Q: A methionine sits on one of this target's strands, offering a greasy side chain amid isoleucines and polar neighbours. The target is a DUF4369 domain-containing protein from Bacteroidota.

Target sequence: MKQNTLFLMLIFFSIVVQGQQFDSTYGKPLIVLTETNPWVMVMGSDIPSFALYENGQIIYKQVENKQLKIYEVTLGKSELEYVIKSLDITDGIYKLPQYIEVSSWTDQPSNELILNIDSIKMISVYGNIGTKDEDRKAAPKQFLTVYDNIKKYKSKSAKEWLPNKIEVIFWDYAYAPNKRPWLSGFPDLNSPATVKRGDDENTMYSVYIDKKDFEEFKKYYLSMEEKQAVEINGKMMAIDYRLPFPNLE

Starting minibinder, 71 residues: MVEKLKEILSYPSSKKEIEKVLKELIEEIENDPDGPEVLEQVKELLENIPNMSKPQIYTMLRHIYFFLIYR

Modelled complex:
Amino acid sequence: MKQNTLFLMLIFFSIVVQGQQFDSTYGKPLIVLTETNPWVMVMGSDIPSFALYENGQIIYKQVENKQLKIYEVTLGKSELEYVIKSLDITDGIYKLPQYIEVSSWTDQPSNELILNIDSIKMISVYGNIGTKDEDRKAAPKQFLTVYDNIKKYKSKSAKEWLPNKIEVIFWDYAYAPNKRPWLSGFPDLNSPATVKRGDDENTMYSVYIDKKDFEEFKKYYLSMEEKQAVEINGKMMAIDYRLPFPNLE
Amino acid sequence: MVEKLKEILSYPSSKKEIEKVLKELIEEIENDPDGPEVLEQVKELLENIPNMSKPQIYTMLRHIYFFLIYR
Repeated sequence: MKQNTLFLMLIFFSIVVQGQQFDSTYGKPLIVLTETNPWVMVMGSDIPSFALYENGQIIYKQVENKQLKIYEVTLGKSELEYVIKSLDITDGIYKLPQYIEVSSWTDQPSNELILNIDSIKMISVYGNIGTKDEDRKAAPKQFLTVYDNIKKYKSKSAKEWLPNKIEVIFWDYAYAPNKRPWLSGFPDLNSPATVKRGDDENTMYSVYIDKKDFEEFKKYYLSMEEKQAVEINGKMMAIDYRLPFPNLE
Repeated sequence: MVEKLKEILSYPSSKKEIEKVLKELIEEIENDPDGPEVLEQVKELLENIPNMSKPQIYTMLRHIYFFLIYR
């Protein structure tokens, strides 16, 4: 009893921990740009615009036909080094402060650059440096150079990318005037992998669906009406989703 | 401890709640081999919170979190 009970507990614990493991196929992220959306319903839910990994992968956002798509390419070592050089990361960027405001307005995006090449450097520029001339002119040129080079990156060899698990986020919408049932047979609020967060007044759930089910989920999500809640496990919930990048969660 | 920081980053938290997590983080990383660098960042953030906007605070929290994961 005692030996077998301990062994079973260790096996059970290992299975749970395995769901949060570092993905060695990608390795460490080396260059990450995240552009925060000031209109997101869940603070901190943004995903990167661009992530370059030590093992050759680049995952990046692209807008096509007014739809956001995410692409991945896997490069050999020499080609990856060429792309890194092409970003024009200079010594001056390592001397920048961690936080720089170029806008005095509220509700502006933040542009967060992480460099993890030889040492870690993280810089956030608050402001609309993508489209607003005033904000761009106030931003450090060393940052803008890297930002612009990242934003124009694309590869003919890239393929549309999805994470192995899509994170579907639910939060309270009890007063919604309209509702629709959650997808039958999909993971729900009681599924083993579901993560409950927050407190009694601000509860949120992350429900994880397999990428093989993403097209069915996407059709469901895109067909939702305005002011429509999802009825799931007897609760009226608002819904959003995100595509978690490897080794950045 | 890193999980508490991730939890704060996952939804809106008050400055008071953030300060509590940062104080706990300081106590746990003091003997870390990389501790001097990240410890100073955490102390600086904690000291400056009263004069920072929420977006600025969350930016610094994300930087500390990434450093703790990939140091």

What is the evidence for how they meet?

A: Every structure and binding outcome here is computed, with nothing measured. The binder's fourth helix lies across that methionine, target Met122, while its first helix and the following loop approach target Arg197.

Q: The first trial is S10F, where binder Ser10 rests against target Arg197. What happens?

A: The mutant is more likely to bind, by the model, and becomes the working design. Phe10 meets target Glu249, the pose shifts, and binder Tyr11 gains hydrogen bonds to target Glu167 and Arg197. The benefit may come partly from that repositioning.

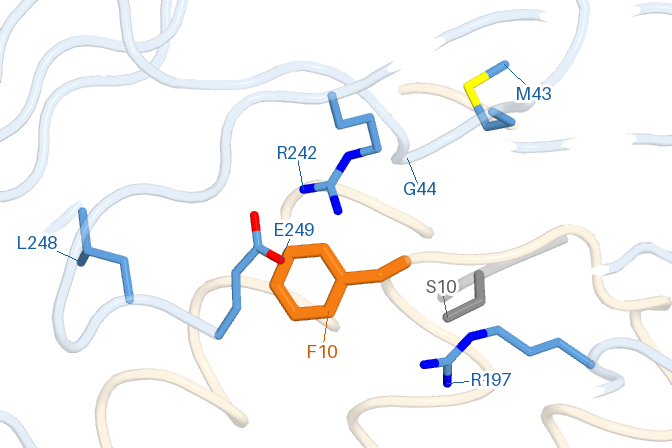
S10F near target Arg197, Arg242 and Glu249, with the old side chain gray, the new one orange and target residues blue. These views use one predicted model apiece and draw its polar contacts as dashes; the text follows the consensus of the predictions, so the two can differ.

Q: What about K6R/F67Q? Binder Lys6 touches target Glu249, and binder Phe67 grazes target Ile120.

A: The modelled interaction gets stronger, and both mutations stay. Arg6 keeps the Glu249 contact despite approaching positive target Arg197, while Gln67 lies against target Ile120 and Met122. Neither mutation can take the credit alone.

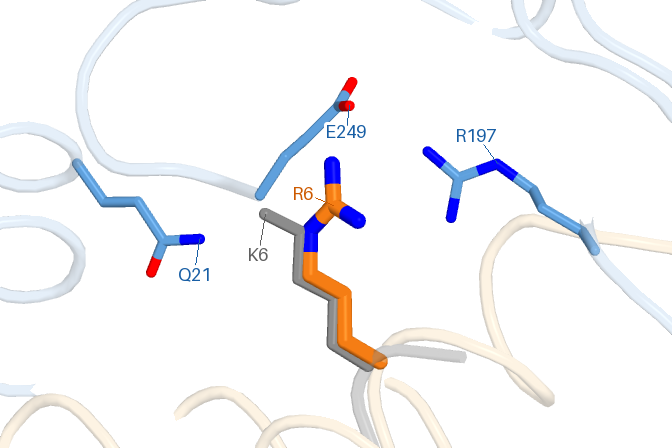
K6R beside target Arg197 and Glu249.

Q: And F10Q, replacing the ring that meets target Arg242 and Glu249?

A: It is expected to hurt, so Phe10 stays. Gln10 hydrogen-bonds to target Arg197, but binder Glu7 loses its salt bridge there, and binder Tyr11 loses target Glu167. The new bond apparently cannot repay those losses.

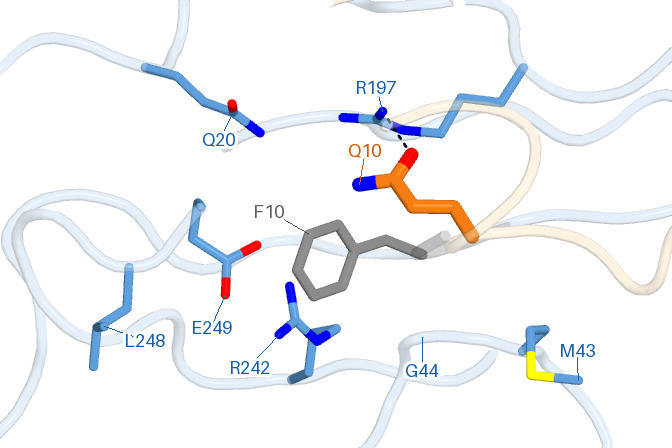
F10Q among target Arg197, Arg242 and Glu249.

Q: Binder Tyr65 leans on target Glu249. How does Y65E fare?

A: It scores below the working design and is dropped. Glu65 finds no lasting partner, and the Glu7 salt bridge and a Tyr11 hydrogen bond disappear elsewhere on the binder. Repulsion from acidic Glu249 is a plausible cause.

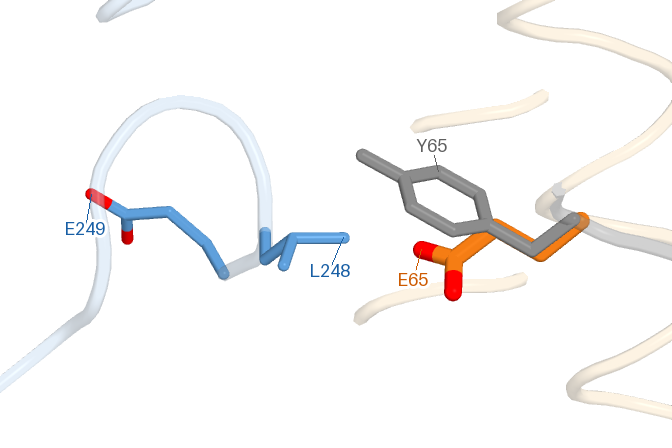
Y65E beside target Leu248 and Glu249.

Q: In E7A/H63F, binder Glu7 starts out paired with target Arg197. Binder His63 hydrogen-bonds to target Gln98 and touches Met122 and Ile123. What follows?

A: The pair is predicted to be tolerated, without gain, and is not kept. Ala7 cannot form the salt bridge, while Phe63 extends its contacts to target Glu112, Ile114 and Ser124. A loss and a gain may be cancelling.

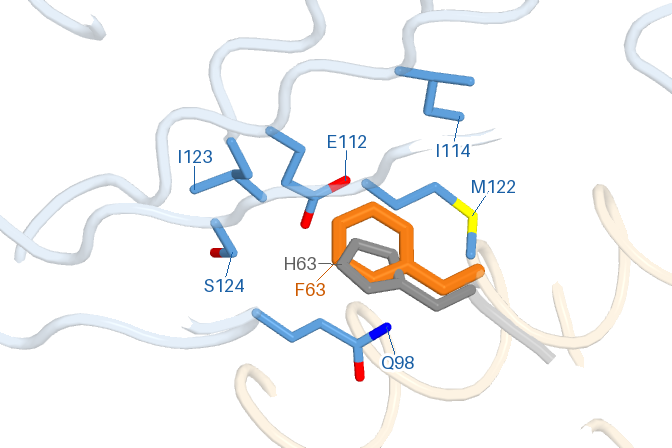
H63F, from E7A/H63F, among target Gln98, Ile114 and Met122.

Q: What does H63F do alone, giving up that hydrogen bond to target Gln98?

A: It is predicted to be advantageous and joins the working design. Phe63 nestles against target Gln98, Glu112, Ile114, Met122, Ile123 and Ser124, and this broad packing seems to outweigh the hydrogen bond. The comparison also suggests that E7A carries a cost.

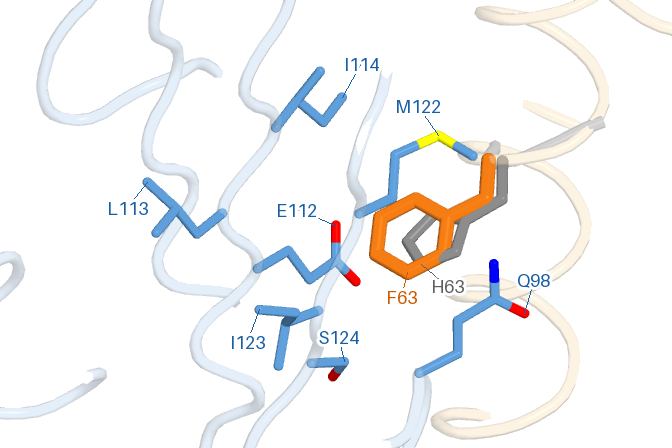
H63F with target Glu112, Ile114, Met122 and Ser124.

Q: Then F63M puts a flexible chain into that patch around target Met122. What is the result?

A: The modelled interaction gets much weaker, and Phe63 stays. Met63 touches only Met122, so being hydrophobic is probably insufficient without the ring's flat surface.

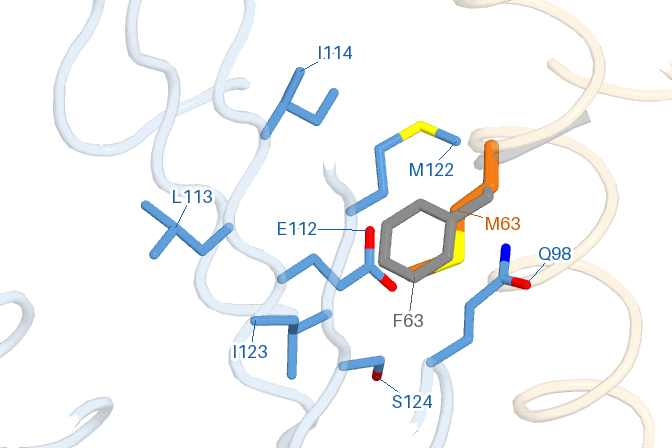
F63M facing target Ile114 and Met122.

Q: And F63V, with a branched side chain in the same patch?

A: It scores far below the working design and is discarded. Val63 reaches just target Gln98 and Met122. Although binder Thr59 gains a hydrogen bond to target Ser124, valine looks too short to span the site.

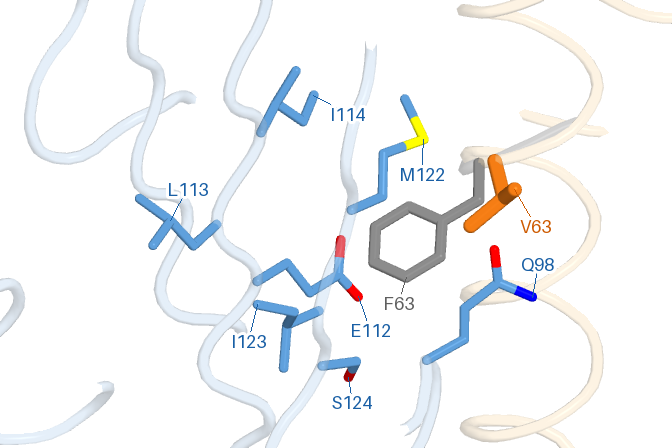
F63V near target Gln98, Ile114 and Met122.

Q: Binder Phe66 contacts target Pro29, Ile114, Asn116, Ile120, Met122 and Leu248. What comes of F66V?

A: It is predicted to be damaging, so Phe66 remains. Val66 retains only Ile114 and Met122, and binder Phe63 loses target Ile114. The smaller side chain probably leaves this largely nonpolar surface underfilled.

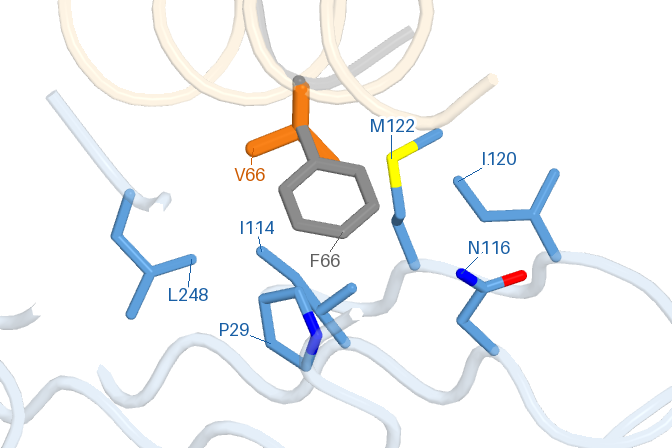
F66V among target Pro29, Ile114, Ile120 and Leu248.

Q: How about L9V, where binder Leu9 just brushes target Gly44?

A: It is expected to help and is carried forward. Val9 makes the same faint contact, and binder Tyr70 loses its packing against target Asn247. The contacts do not explain the gain.

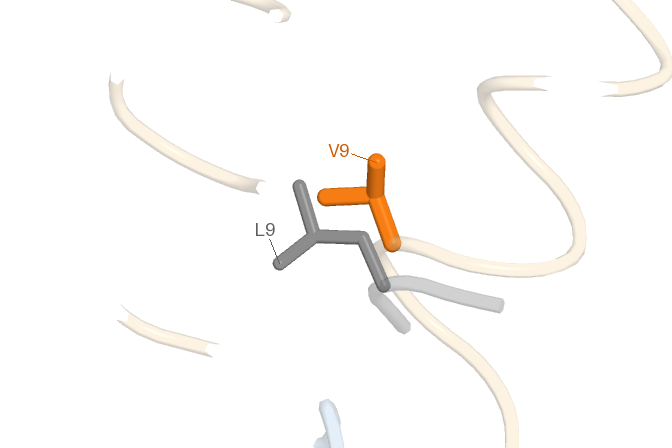
L9V, with no target residue close enough to draw.

Q: Next is F10H/P55H/Y58K. Binder Phe10 touches target Glu249, binder Pro55 meets target Met43, and binder Tyr58 covers target Met43 and Gly44. How does it compare?

A: It scores about level, leaving the working design unchanged. In a shifted pose, His10 hydrogen-bonds to target Asp46 and Arg242, and His55 to target Thr36, while Lys58 has no stable contact. New polar bonds may offset the lost tyrosine packing.

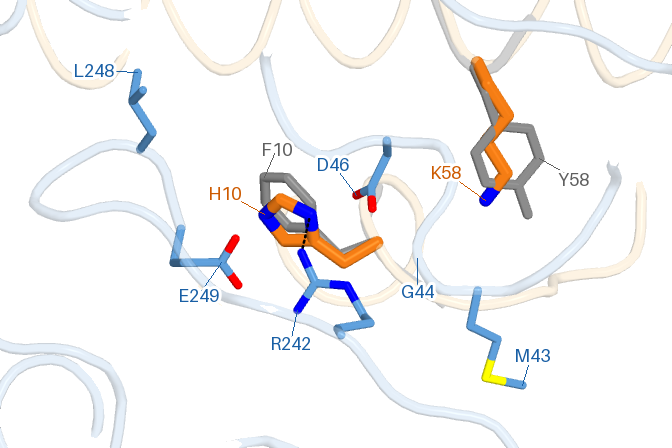
F10H and Y58K near target Met43, Asp46 and Arg242.

Q: What about F10L/F63Y, changing the rings at target Glu249 and the Met122 patch?

A: That design is far less likely to bind, by the model, and is set aside. Leu10 still touches Glu249, but the pose moves and Tyr63 trades target Glu112, Ile114, Ile123 and Ser124 for Ile120 and Lys121. The added hydroxyl may fit poorly, though this trial cannot separate the mutations.

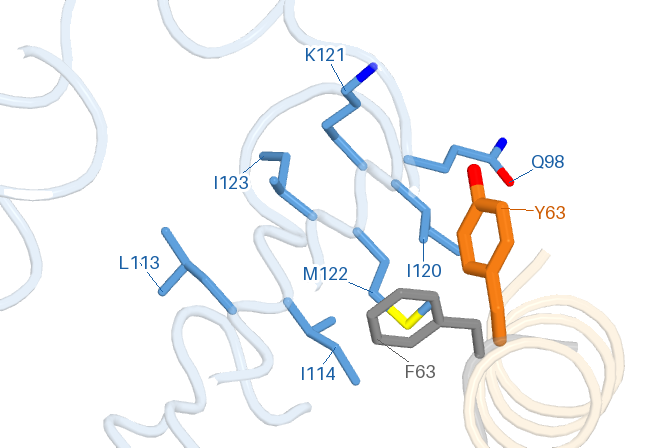
F63Y near target Gln98, Ile120, Lys121 and Met122.

Q: What does P55H do alone, at the proline touching target Met43?

A: It is predicted to be neutral and is not adopted. His55 keeps Met43 and adds target Pro38, a contact that apparently contributes little.

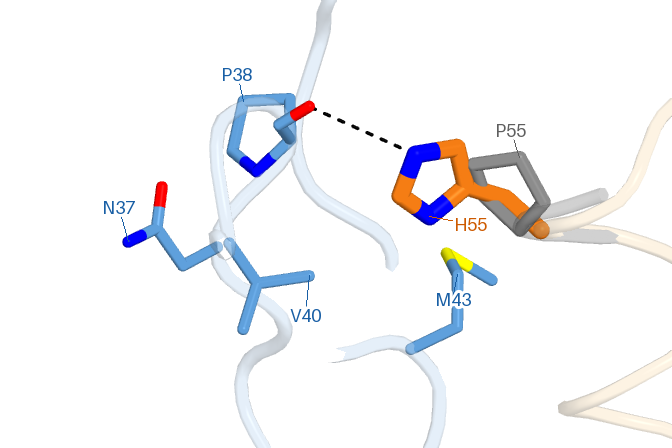
P55H beside target Pro38 and Met43.

Q: Y65Q returns to the binder tyrosine lying on target Glu249. What happens?

A: The modelled interaction holds steady, and Tyr65 stays. Gln65 only skims target Leu248 and Glu249, while binder Arg6 gains a salt bridge to Glu249. This suggests that Y65E suffers more from its charge than from losing the ring.

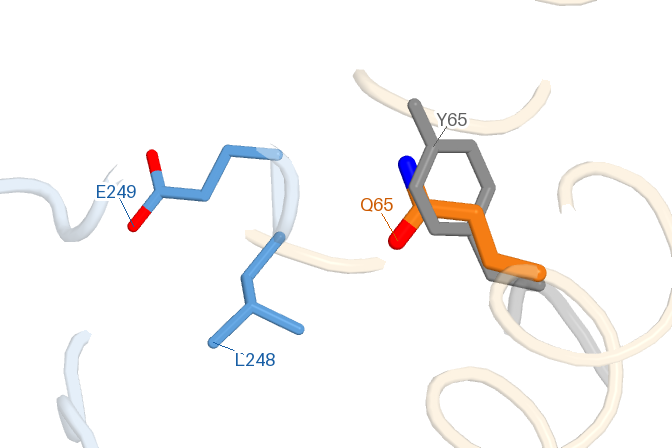
Y65Q beside target Leu248 and Glu249.

Q: And K54M, where binder Lys54 grazes target Met43?

A: It scores about the same and is left out. Met54 also scarcely reaches Met43, so the greasier chain seems to add no useful packing.

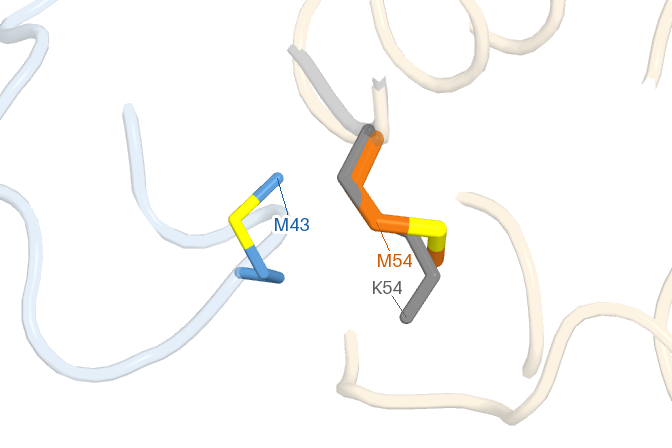
K54M near target Met43.

Q: Binder Asp34 sits in a loop without a lasting target contact. Does D34V matter?

A: It is expected to make little difference and is not retained. Val34 finds no steady partner either.

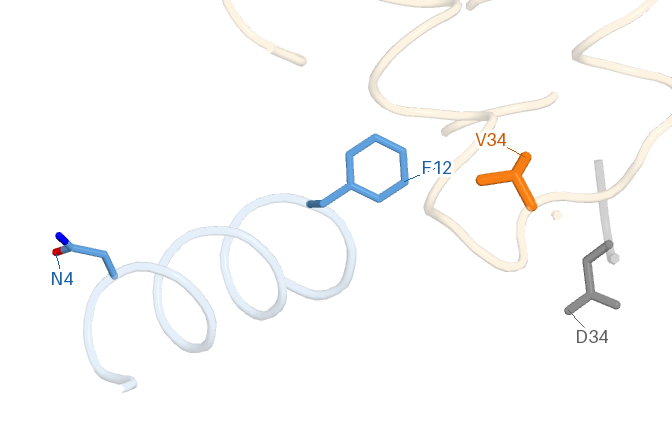
D34V with target Asn4 and Phe12.

Q: What of E30N, at a glutamate in the binder's second helix that also lacks a regular target contact?

A: It is predicted to be tolerated, and the working design stands. Asn30 stays off the interface, which probably explains the indifference.

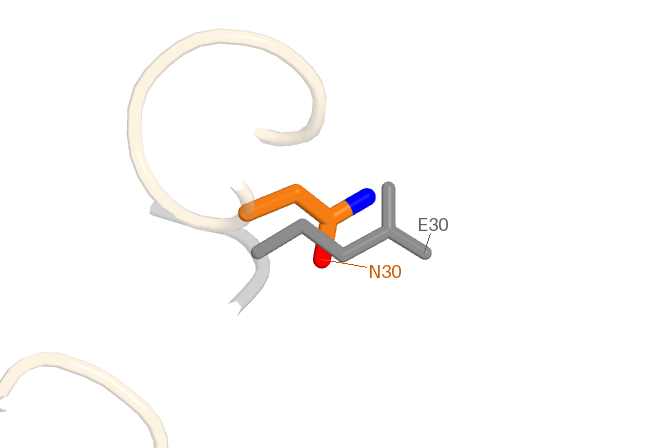
E30N, with no target residue within drawing range.

Q: In D32Y/D34N/Q56K, neither binder aspartate has a steady target contact, while binder Gln56 hydrogen-bonds to target Tyr99. How does it fare?

A: It scores above the working design, and all three mutations are kept. Lys56 rests on Tyr99, while Tyr32 and Asn34 remain unengaged. Binder Pro12 gains target Met43, and binder Tyr70 moves from target Lys28 and Pro29 to Asn247 and Leu248. The benefit may be indirect, and no single mutation can be credited.

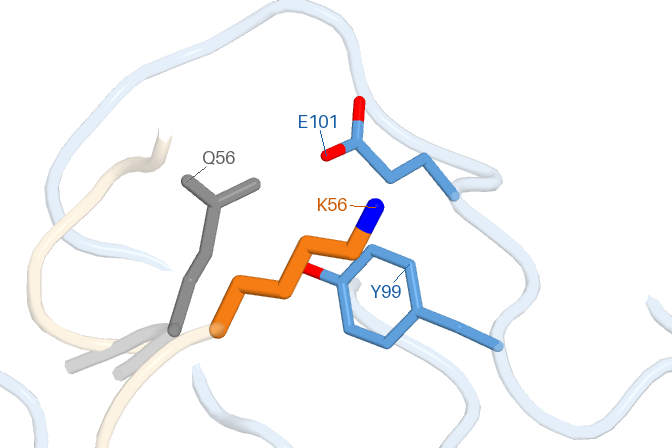
Q56K beside target Tyr99 and Glu101.

Q: Which design is best overall?

A: The one carrying K6R/L9V/S10F/D32Y/D34N/Q56K/H63F/F67Q. By the model, it is far more likely to bind than the starting design, and its interface is predicted with confidence.

Final sequence: MVEKLREIVFYPSSKKEIEKVLKELIEEIENYPNGPEVLEQVKELLENIPNMSKPKIYTMLRFIYFQLIYR

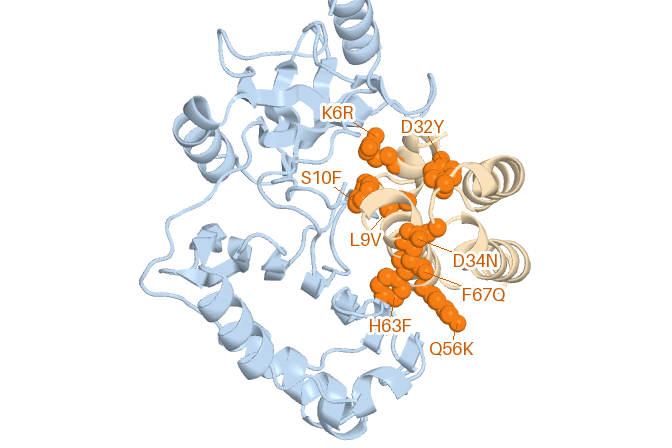
The whole final complex, with the target pale blue, the binder pale orange and side chains that differ from the start as orange spheres.

Q: So what does this target want from a binder?

A: The predictions favor phenylalanines at binder positions 63 and 66, spread over the target strands around Ile114, Ile120 and Met122. Nearby, binder Thr59 and Arg62 make polar bonds to target Glu112, and binder Tyr70 meets the target's chain end, though no trial varies these three.

At the second patch, they favor binder Glu7 paired with target Arg197, and Phe10, which seems to help binder Tyr11 bond to target Glu167 and Arg197. Binder Val9 is preferred for unclear reasons, while positions 30, 34, 54 and 55 accept the substitutions tried.

On the binder, the predictions argue against methionine or valine at 63, and possibly tyrosine there, as well as valine at 66 and glutamine at 10. Position 65 accepts tyrosine or glutamine, but a negative charge beside target Glu249 looks best avoided.